Mutating a nanobody against a putative phage-related DNA-binding protein

The target is a putative phage-related DNA-binding protein from Burkholderiaceae: MHRHVDTLPEVGHSRWRQIAPFVGVCRETWRKLCLSGRAPQPIQLSPRCTVWKNTEIHRYLSDPLRYRDG

The starting binder is a nanobody, numbered sequentially along the chain: QVQLQESGGGLVQAGGSLRLSCTTSGFTFSRYIDSWFRQAPGEEREFVGAILWTGVMSDYADSVEGRFTISRDNAKNTFYLQMNSLKTEDTAVYYCARIDLGGRPYTSDEEYDVWGQGTQVTVSS

This is the structural model for those sequences.
């Protein structure tokens, strides 16, 4: 398989697997950050499909320590 | 102002199950975490579990993981604590609480401004 360096889309939604390479924490830490409001809020599209809004992920990545939901 | 009221406490034998309810009323935050805490006699109040206002994510103290489940019914303004496989060490007054979603540690009882009155759960051997 041949691929370019992946980028996170600017619009739409991404799943954890798409986010993980960019955020630098494990899934459990990400979950706790989301639950506390220090990372973007999850959206449940179906029972097995949780996504995050890409605009919010990029806002988080711009300053992870200061990000607040809202 | 928002008010929280627990119900469903009582006496149950070890190995049994019990479901607590927390009914909310009044004005509240638009985005928040609902939590359960408990306090045994002579002990500090400890975190039991939390759930987002959407119900999408929850977290639990290690001591109850796999035995307790938090759920919510937003149409009834109520969230629940289903307690299974109860042990005598689960005996405590259980409190529901709510915190604004603002980055504060949801496991720290001192961060919560809104509390219920508490309901007693007693697990007999």
């Amino acid at each position: 398989m041949h691929r370019h360096v992946d980028t996170l889309p600017e619009v739409g939604h991404s799943r954890w697997r798409q986010i993980a390479p960019f955020v630098g924490v494990c899934r459990e830490t990400w979950r706790k950050l989301c639950l506390s409001g220090r990372a973007p809020q999850p959206i449940q599209l179906s029972p097995r499909c949780t996504v995050w809004k890409n605009t919010e992920i990029h806002r988080y990545l711009s300053d992870p320590l200061r990000y607040r939901d809202g | 102002q928002v008010q929280l009221q627990e119900s469903g406490g009582g006496l149950v034998q070890a190995g049994g199950s019990l479901r607590l309810s927390c009914t909310t009323s009044g004005f509240t935050f638009s985005r928040y975490i609902d939590s359960w805490f408990r306090q045994a006699p002579g002990e500090e109040r400890e975190f039991v579990g939390a759930i987002l206002w959407t119900g999408v994510m929850s977290d639990y103290a290690d001591s109850v993981e796999g035995r307790f489940t938090i759920s919510r019914d937003n149409a009834k303004n109520t969230f629940y604590l289903q307690m299974n496989s109860l042990k005598t060490e689960d005996t405590a007054v259980y409190y529901c609480a709510r915190i604004d979603l603002g980055g504060r540690p949801y496991t720290s009882d001192e961060e919560y401004d809104v509390w219920g009155q508490g309901t007693q759960v007693t697990v007999s051997s």

All structures and outcomes here are computed predictions about the interface, and none has been measured.

1. Problem: Binder G102, in CDR3, only grazes target S36 and R68. Is G102Q predicted to make a better binder, a worse one, or an equivalent one? Solution: Equivalent, so the starting design remains the baseline. Glutamine grazes the same residues, while binder L101 loses its packing against target D69. There seems to be room for a flexible side chain, but little for it to do.

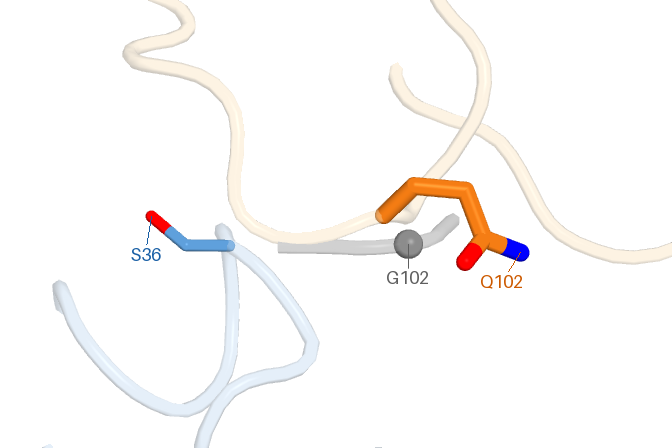
G102Q beside target S36, with the old side chain gray, the new one orange and the target blue. Each close-up shows one of several predicted models, with close polar atoms joined by dashes; the text follows the consensus of the predictions, so the two can differ.

2. Problem: Binder M57, in CDR2, nestles against target R31, C34, L35, P42 and W52. What would you expect M57S to do to binding, if anything? Solution: The prediction is a severe weakening, and methionine stays. The mutant has no reliable placement on the target. Serine is probably too short and polar to cover this largely hydrophobic patch.

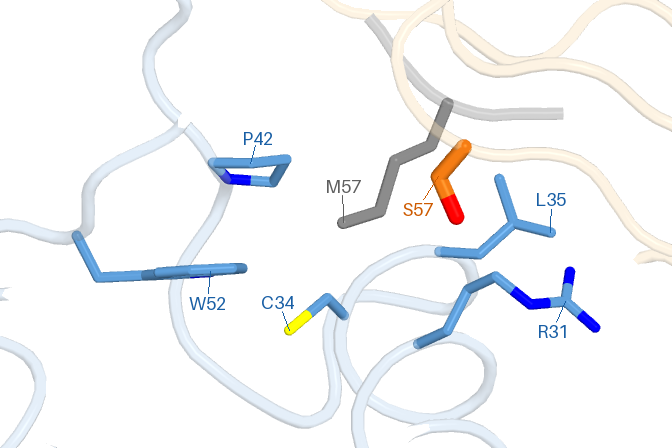
M57S among target R31, C34, L35, P42 and W52.

3. Problem: Binder R104, in CDR3, just brushes target S36. Does R104A improve or worsen predicted binding? Solution: It worsens it greatly and is dropped. No convincing complex emerges, which so faint a contact does not explain. Arginine may help support the shape of its own loop.

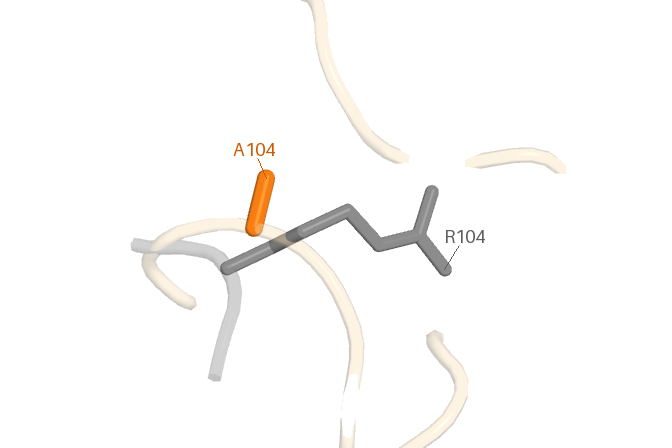
R104A laid onto the baseline's pose, with no target residue near enough to draw.

4. Problem: Binder G103, in CDR3, hydrogen-bonds with target S36, backbone to backbone. Which better describes G103W as modelled: a stronger binder than the baseline, or a weaker one? Solution: A far weaker one, so glycine stays. The binding geometry becomes uncertain. Such a close approach between backbones likely leaves little space for a side chain.

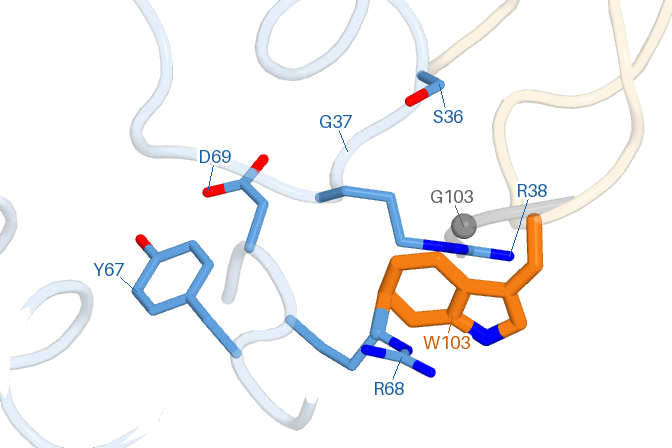
G103W with target S36, G37, R38, Y67, R68 and D69.

5. Problem: Return to binder G102, at the fringe of target S36 and R68. How does G102Y stack up against the baseline on predicted binding? Solution: Far behind it, with no dependable docking, and it is discarded. Since glutamine is tolerated, glycine itself is not essential; the rigid bulk of the ring is the likelier trouble.

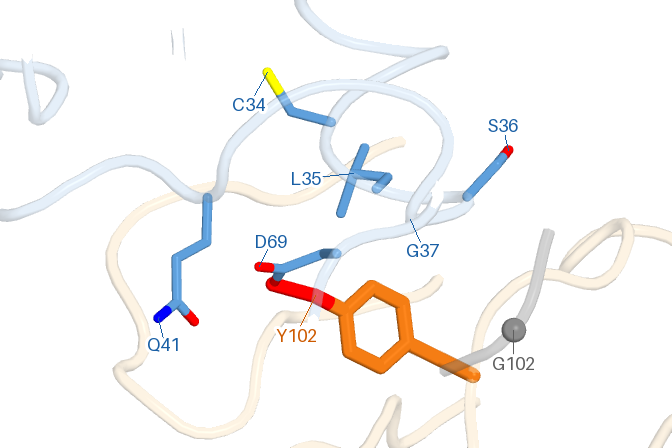
G102Y with target C34, L35, S36, G37, Q41 and D69.

6. Problem: Binder V56, in CDR2, rests on target P42 and Q44. Evaluate the effect of V56W on affinity. Solution: Predicted affinity decreases, and the baseline stands. Tryptophan keeps those neighbours and reaches target I43, but binder M57 loses touch with target W52. The large ring may gain its extra surface by disturbing more useful packing next door.

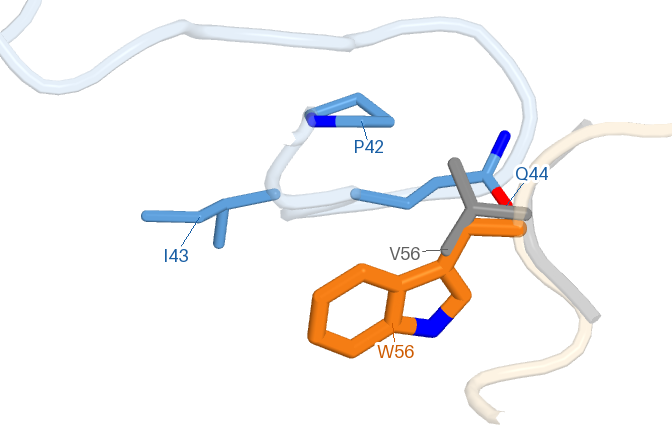
V56W against target P42, I43 and Q44.

7. Problem: The backbone of binder S58, in CDR2, hydrogen-bonds to target R31. Evaluate S58I: is the modelled binder better, worse, or equivalent? Solution: Much worse, so serine stays. The mutant cannot be placed with confidence. A backbone bond does not require serine as such, but branched, hydrophobic isoleucine may push that backbone out of position.

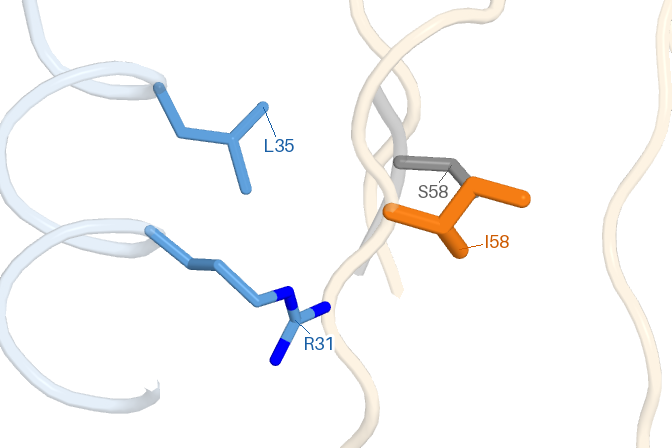
S58I near target R31 and L35.

8. Problem: Binder D59, in CDR2, forms a salt bridge with target R31 and touches target L35, but lies near the like charge of target E28. What would you expect D59Y to do to binding? Solution: It is predicted to weaken it sharply and is rejected. No trustworthy bound arrangement appears. Losing the salt bridge and adding bulk probably outweigh any relief from repulsion.

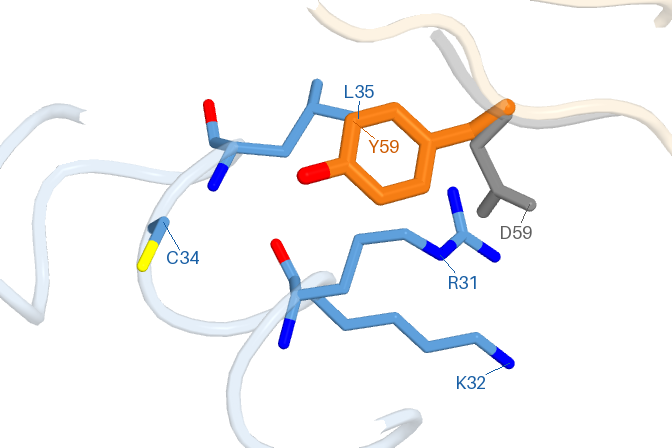
D59Y overlaid on the baseline's pose, with target R31, K32, C34 and L35.

9. Problem: Binder L52, in CDR2, lies against target L35 and P42. Can you tell whether L52F improves or worsens computed binding? Solution: It worsens it by a wide margin, and leucine stays. The complex is left poorly defined. Both side chains are hydrophobic, so the larger, flatter shape of phenylalanine is the probable misfit.

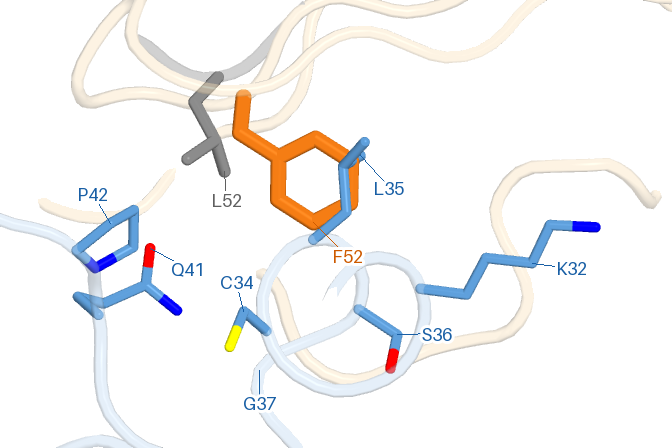
L52F on the baseline's pose, with target residues including L35, Q41 and P42.

10. Problem: Binder V56 still sits on target P42 and Q44. Is V56A predicted to be a stronger binder than the baseline, or a weaker one? Solution: Neither; it comes out about equal, and valine is retained. Alanine keeps target P42 but gives up Q44, and binder Y106 stops packing against target S36. The contact with target Q44 appears dispensable.

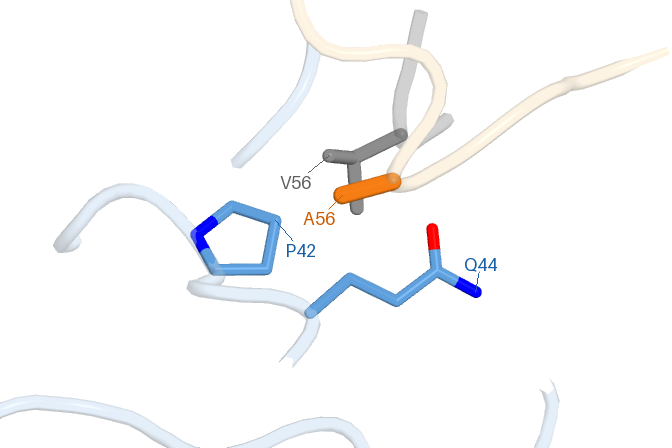
V56A beside target P42 and Q44.

11. Problem: Consider again binder M57, against target R31, C34, L35, P42 and W52. How does M57Y compare with the baseline on predicted binding? Solution: It comes out ahead and becomes the baseline. Tyrosine keeps these contacts except target L35. Its broad ring plausibly fills the patch more snugly than flexible methionine, supplying the surface that serine lacks.

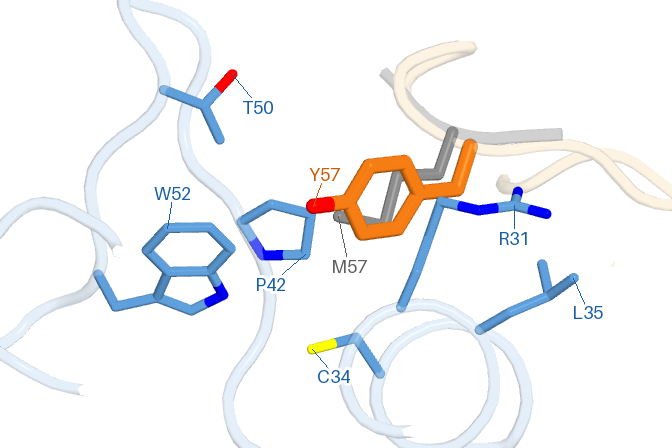
M57Y among target R31, C34, L35, P42, T50 and W52.

12. Problem: Binder I33, in CDR1, makes only glancing contact with target L35 and S36. Evaluate the effect of I33T on the affinity of the M57Y baseline. Solution: Computed affinity falls steeply, and the mutant is set aside. It yields no reliable complex. The faint contacts of isoleucine do not account for a loss this large.

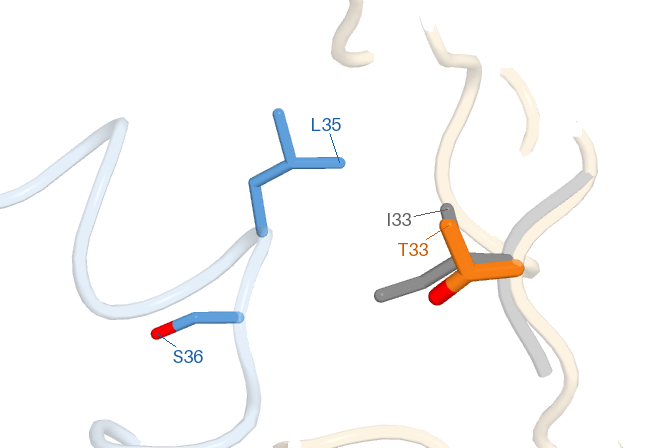
I33T laid onto the baseline's pose, near target L35 and S36.

13. Problem: Binder R104 scarcely reaches target S36. Is R104P expected to give a better binder, a worse one, or an equivalent one? Solution: A far worse one, with no settled placement, so arginine stays. Proline restricts the backbone, but alanine fails too, suggesting that the arginine side chain has a role its target contacts do not reveal.

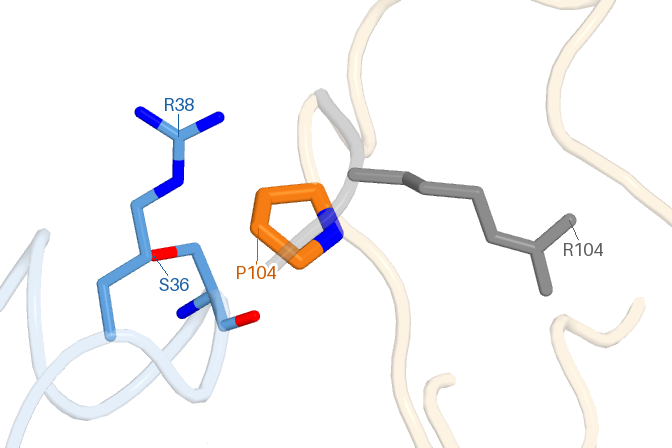
R104P overlaid on the baseline's pose, with target S36 and R38.

14. Problem: Binder L52 leans on target L35 and P42. What, if anything, should L52N do to the strength of binding? Solution: Modelled binding is much weaker, and the baseline holds. The docking is uncertain. Asparagine is close to leucine in size but offers a polar amide to nonpolar partners. Together with L52F, this suggests that both shape and hydrophobicity matter.

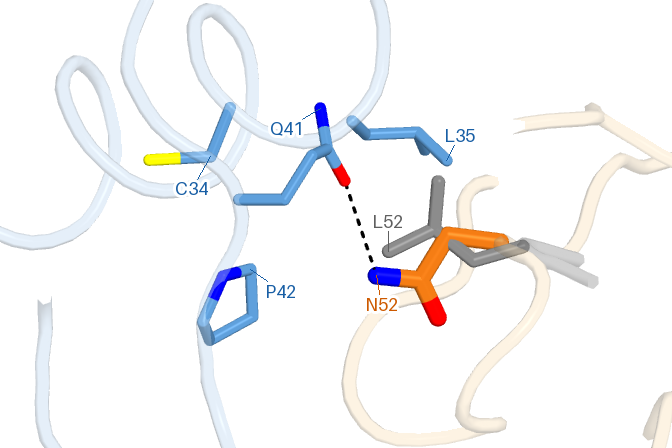
L52N with target C34, L35, Q41 and P42.

15. Problem: In this baseline, the backbone of binder G103 hydrogen-bonds to target R38 as well as to the backbone of target S36. Does G103N improve or worsen predicted binding? Solution: It worsens it drastically and is dropped. No credible bound structure results. With both asparagine and tryptophan failing, the loop probably needs the small size or backbone freedom of glycine.

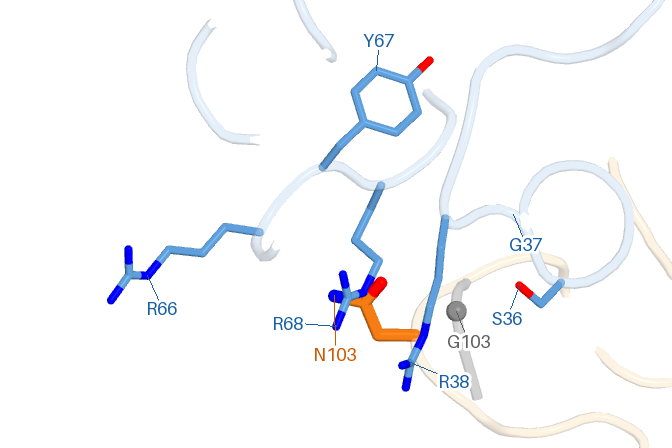
G103N on the baseline's pose, with target S36, G37, R38, R66, Y67 and R68.

16. Problem: Binder Y106, in CDR3, covers target L35 and S36. Which better describes Y106Q: stronger than the baseline, or weaker? Solution: Much weaker in the prediction, so tyrosine stays. The mutant's position on the target is unclear. Slender, polar glutamine likely cannot replace an aromatic face against the target's leucine.

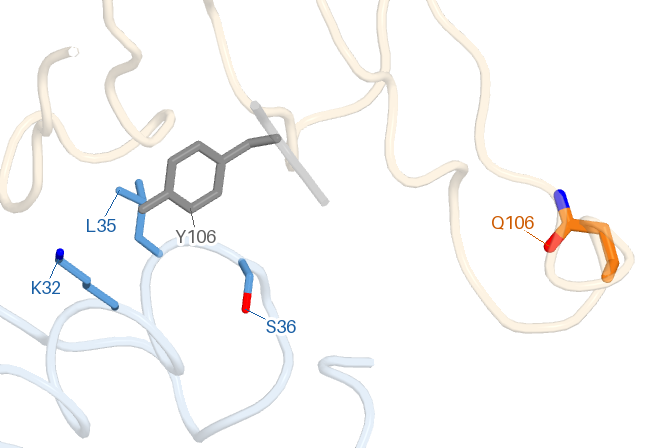
Y106Q laid onto the baseline's pose, near target K32, L35 and S36.

17. Problem: Binder T54, in CDR2, has no consistent contact with the target. How does T54N stack up against the baseline on computed binding? Solution: Ahead of it, so T54N joins M57Y in the baseline. Asparagine hydrogen-bonds to the backbone of target P42. Binder W53 trades packing for a hydrogen bond with target Q41, binder L52 now touches that glutamine, and binder R31 loses packing against target D69. The amide's longer reach probably supplies a new anchor, though the surrounding shifts may contribute.

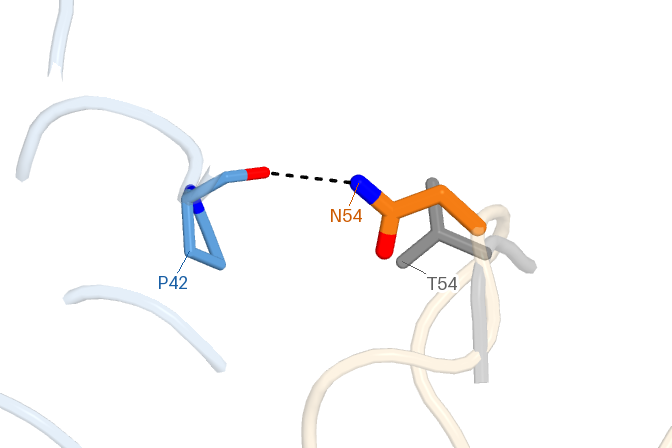
T54N beside target P42.

18. Problem: With T54N in place, binder I33 sits against target S36. Evaluate the effect of I33T on affinity in this setting. Solution: Predicted affinity increases, and I33T enters the baseline. Threonine hydrogen-bonds to the backbone of target L35, and binder Y57 gains packing against that same leucine. Only T54N separates this mutant from mutant 12, so the benefit depends on it. Perhaps binder N54 steadies the complex enough for the threonine hydroxyl to find its partner.

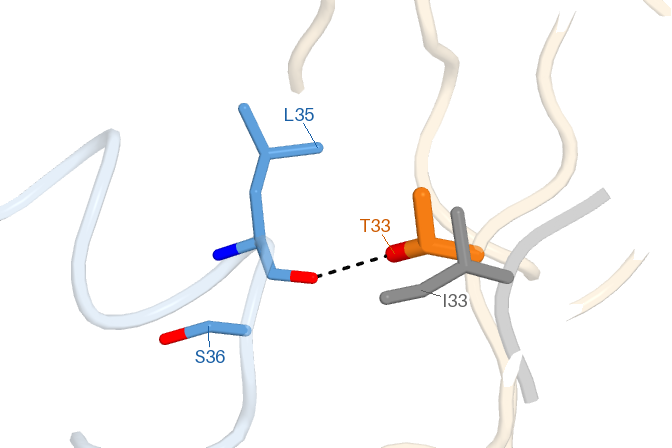
I33T beside target L35 and S36.

19. Problem: Binder V56 now rests on target P42 alone. Evaluate V56N: a better, worse, or equivalent binder by prediction? Solution: Far worse, and valine stays. No well-defined complex emerges. Alanine is tolerated and tryptophan costs less, albeit on an earlier baseline, so a polar amide against the nonpolar proline ring is a plausible cause.

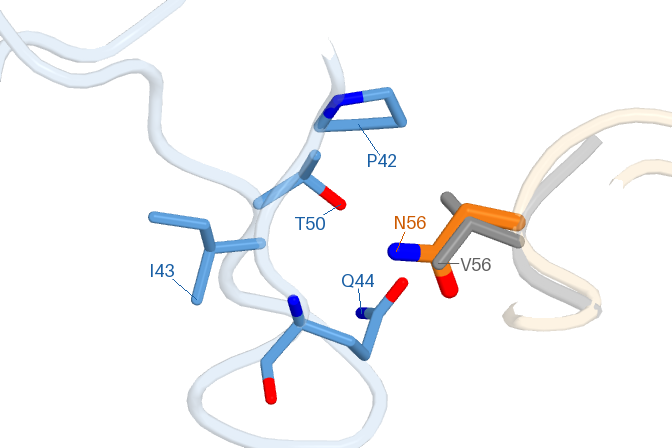
V56N overlaid on the baseline's pose, with target P42, I43, Q44 and T50.

The best design carries I33T, T54N and M57Y. Its interface is modelled with confidence, and it is predicted to bind far better than the starting nanobody.

Its sequence is: QVQLQESGGGLVQAGGSLRLSCTTSGFTFSRYTDSWFRQAPGEEREFVGAILWNGVYSDYADSVEGRFTISRDNAKNTFYLQMNSLKTEDTAVYYCARIDLGGRPYTSDEEYDVWGQGTQVTVSS

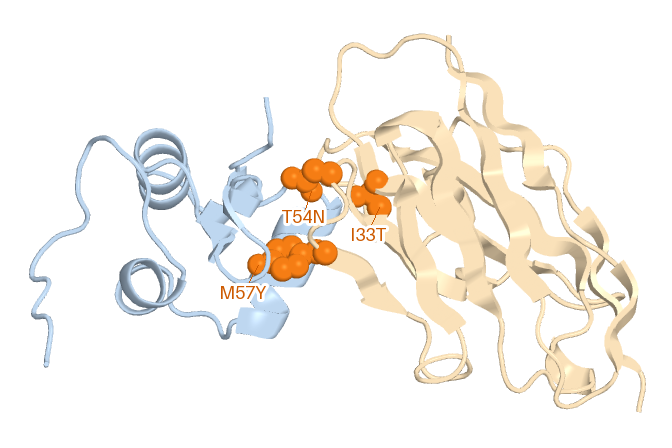
The whole final complex, with the target pale blue, the binder pale orange and the side chains from I33T, T54N and M57Y as orange spheres.

What, then, does this target want from a binder? The predictions favor closely fitted nonpolar packing around target L35 and P42. On the binder, that means tyrosine at 57, leucine at 52, tyrosine at 106 and a small nonpolar residue, valine or alanine, at 56.

Around that packing, they favor short polar side chains that reach the target's backbone: binder N54 to target P42 and, once N54 is present, binder T33 to target L35. They also favor keeping binder S58 and D59, which hold target R31 through a backbone hydrogen bond and a salt bridge, and binder G103, whose backbone meets target S36 and R38. Binder R104 is worth keeping despite its slight contact.

The changes to avoid in the binder are bulky rings at 52, 56, 59 and 102, small or amide-bearing polar residues at the packing positions 52, 56, 57 and 106, a branched hydrophobe at 58, and added side chains at 103. As I33T shows, a predicted outcome belongs to the baseline on which the mutation is made, and it can reverse when another position changes.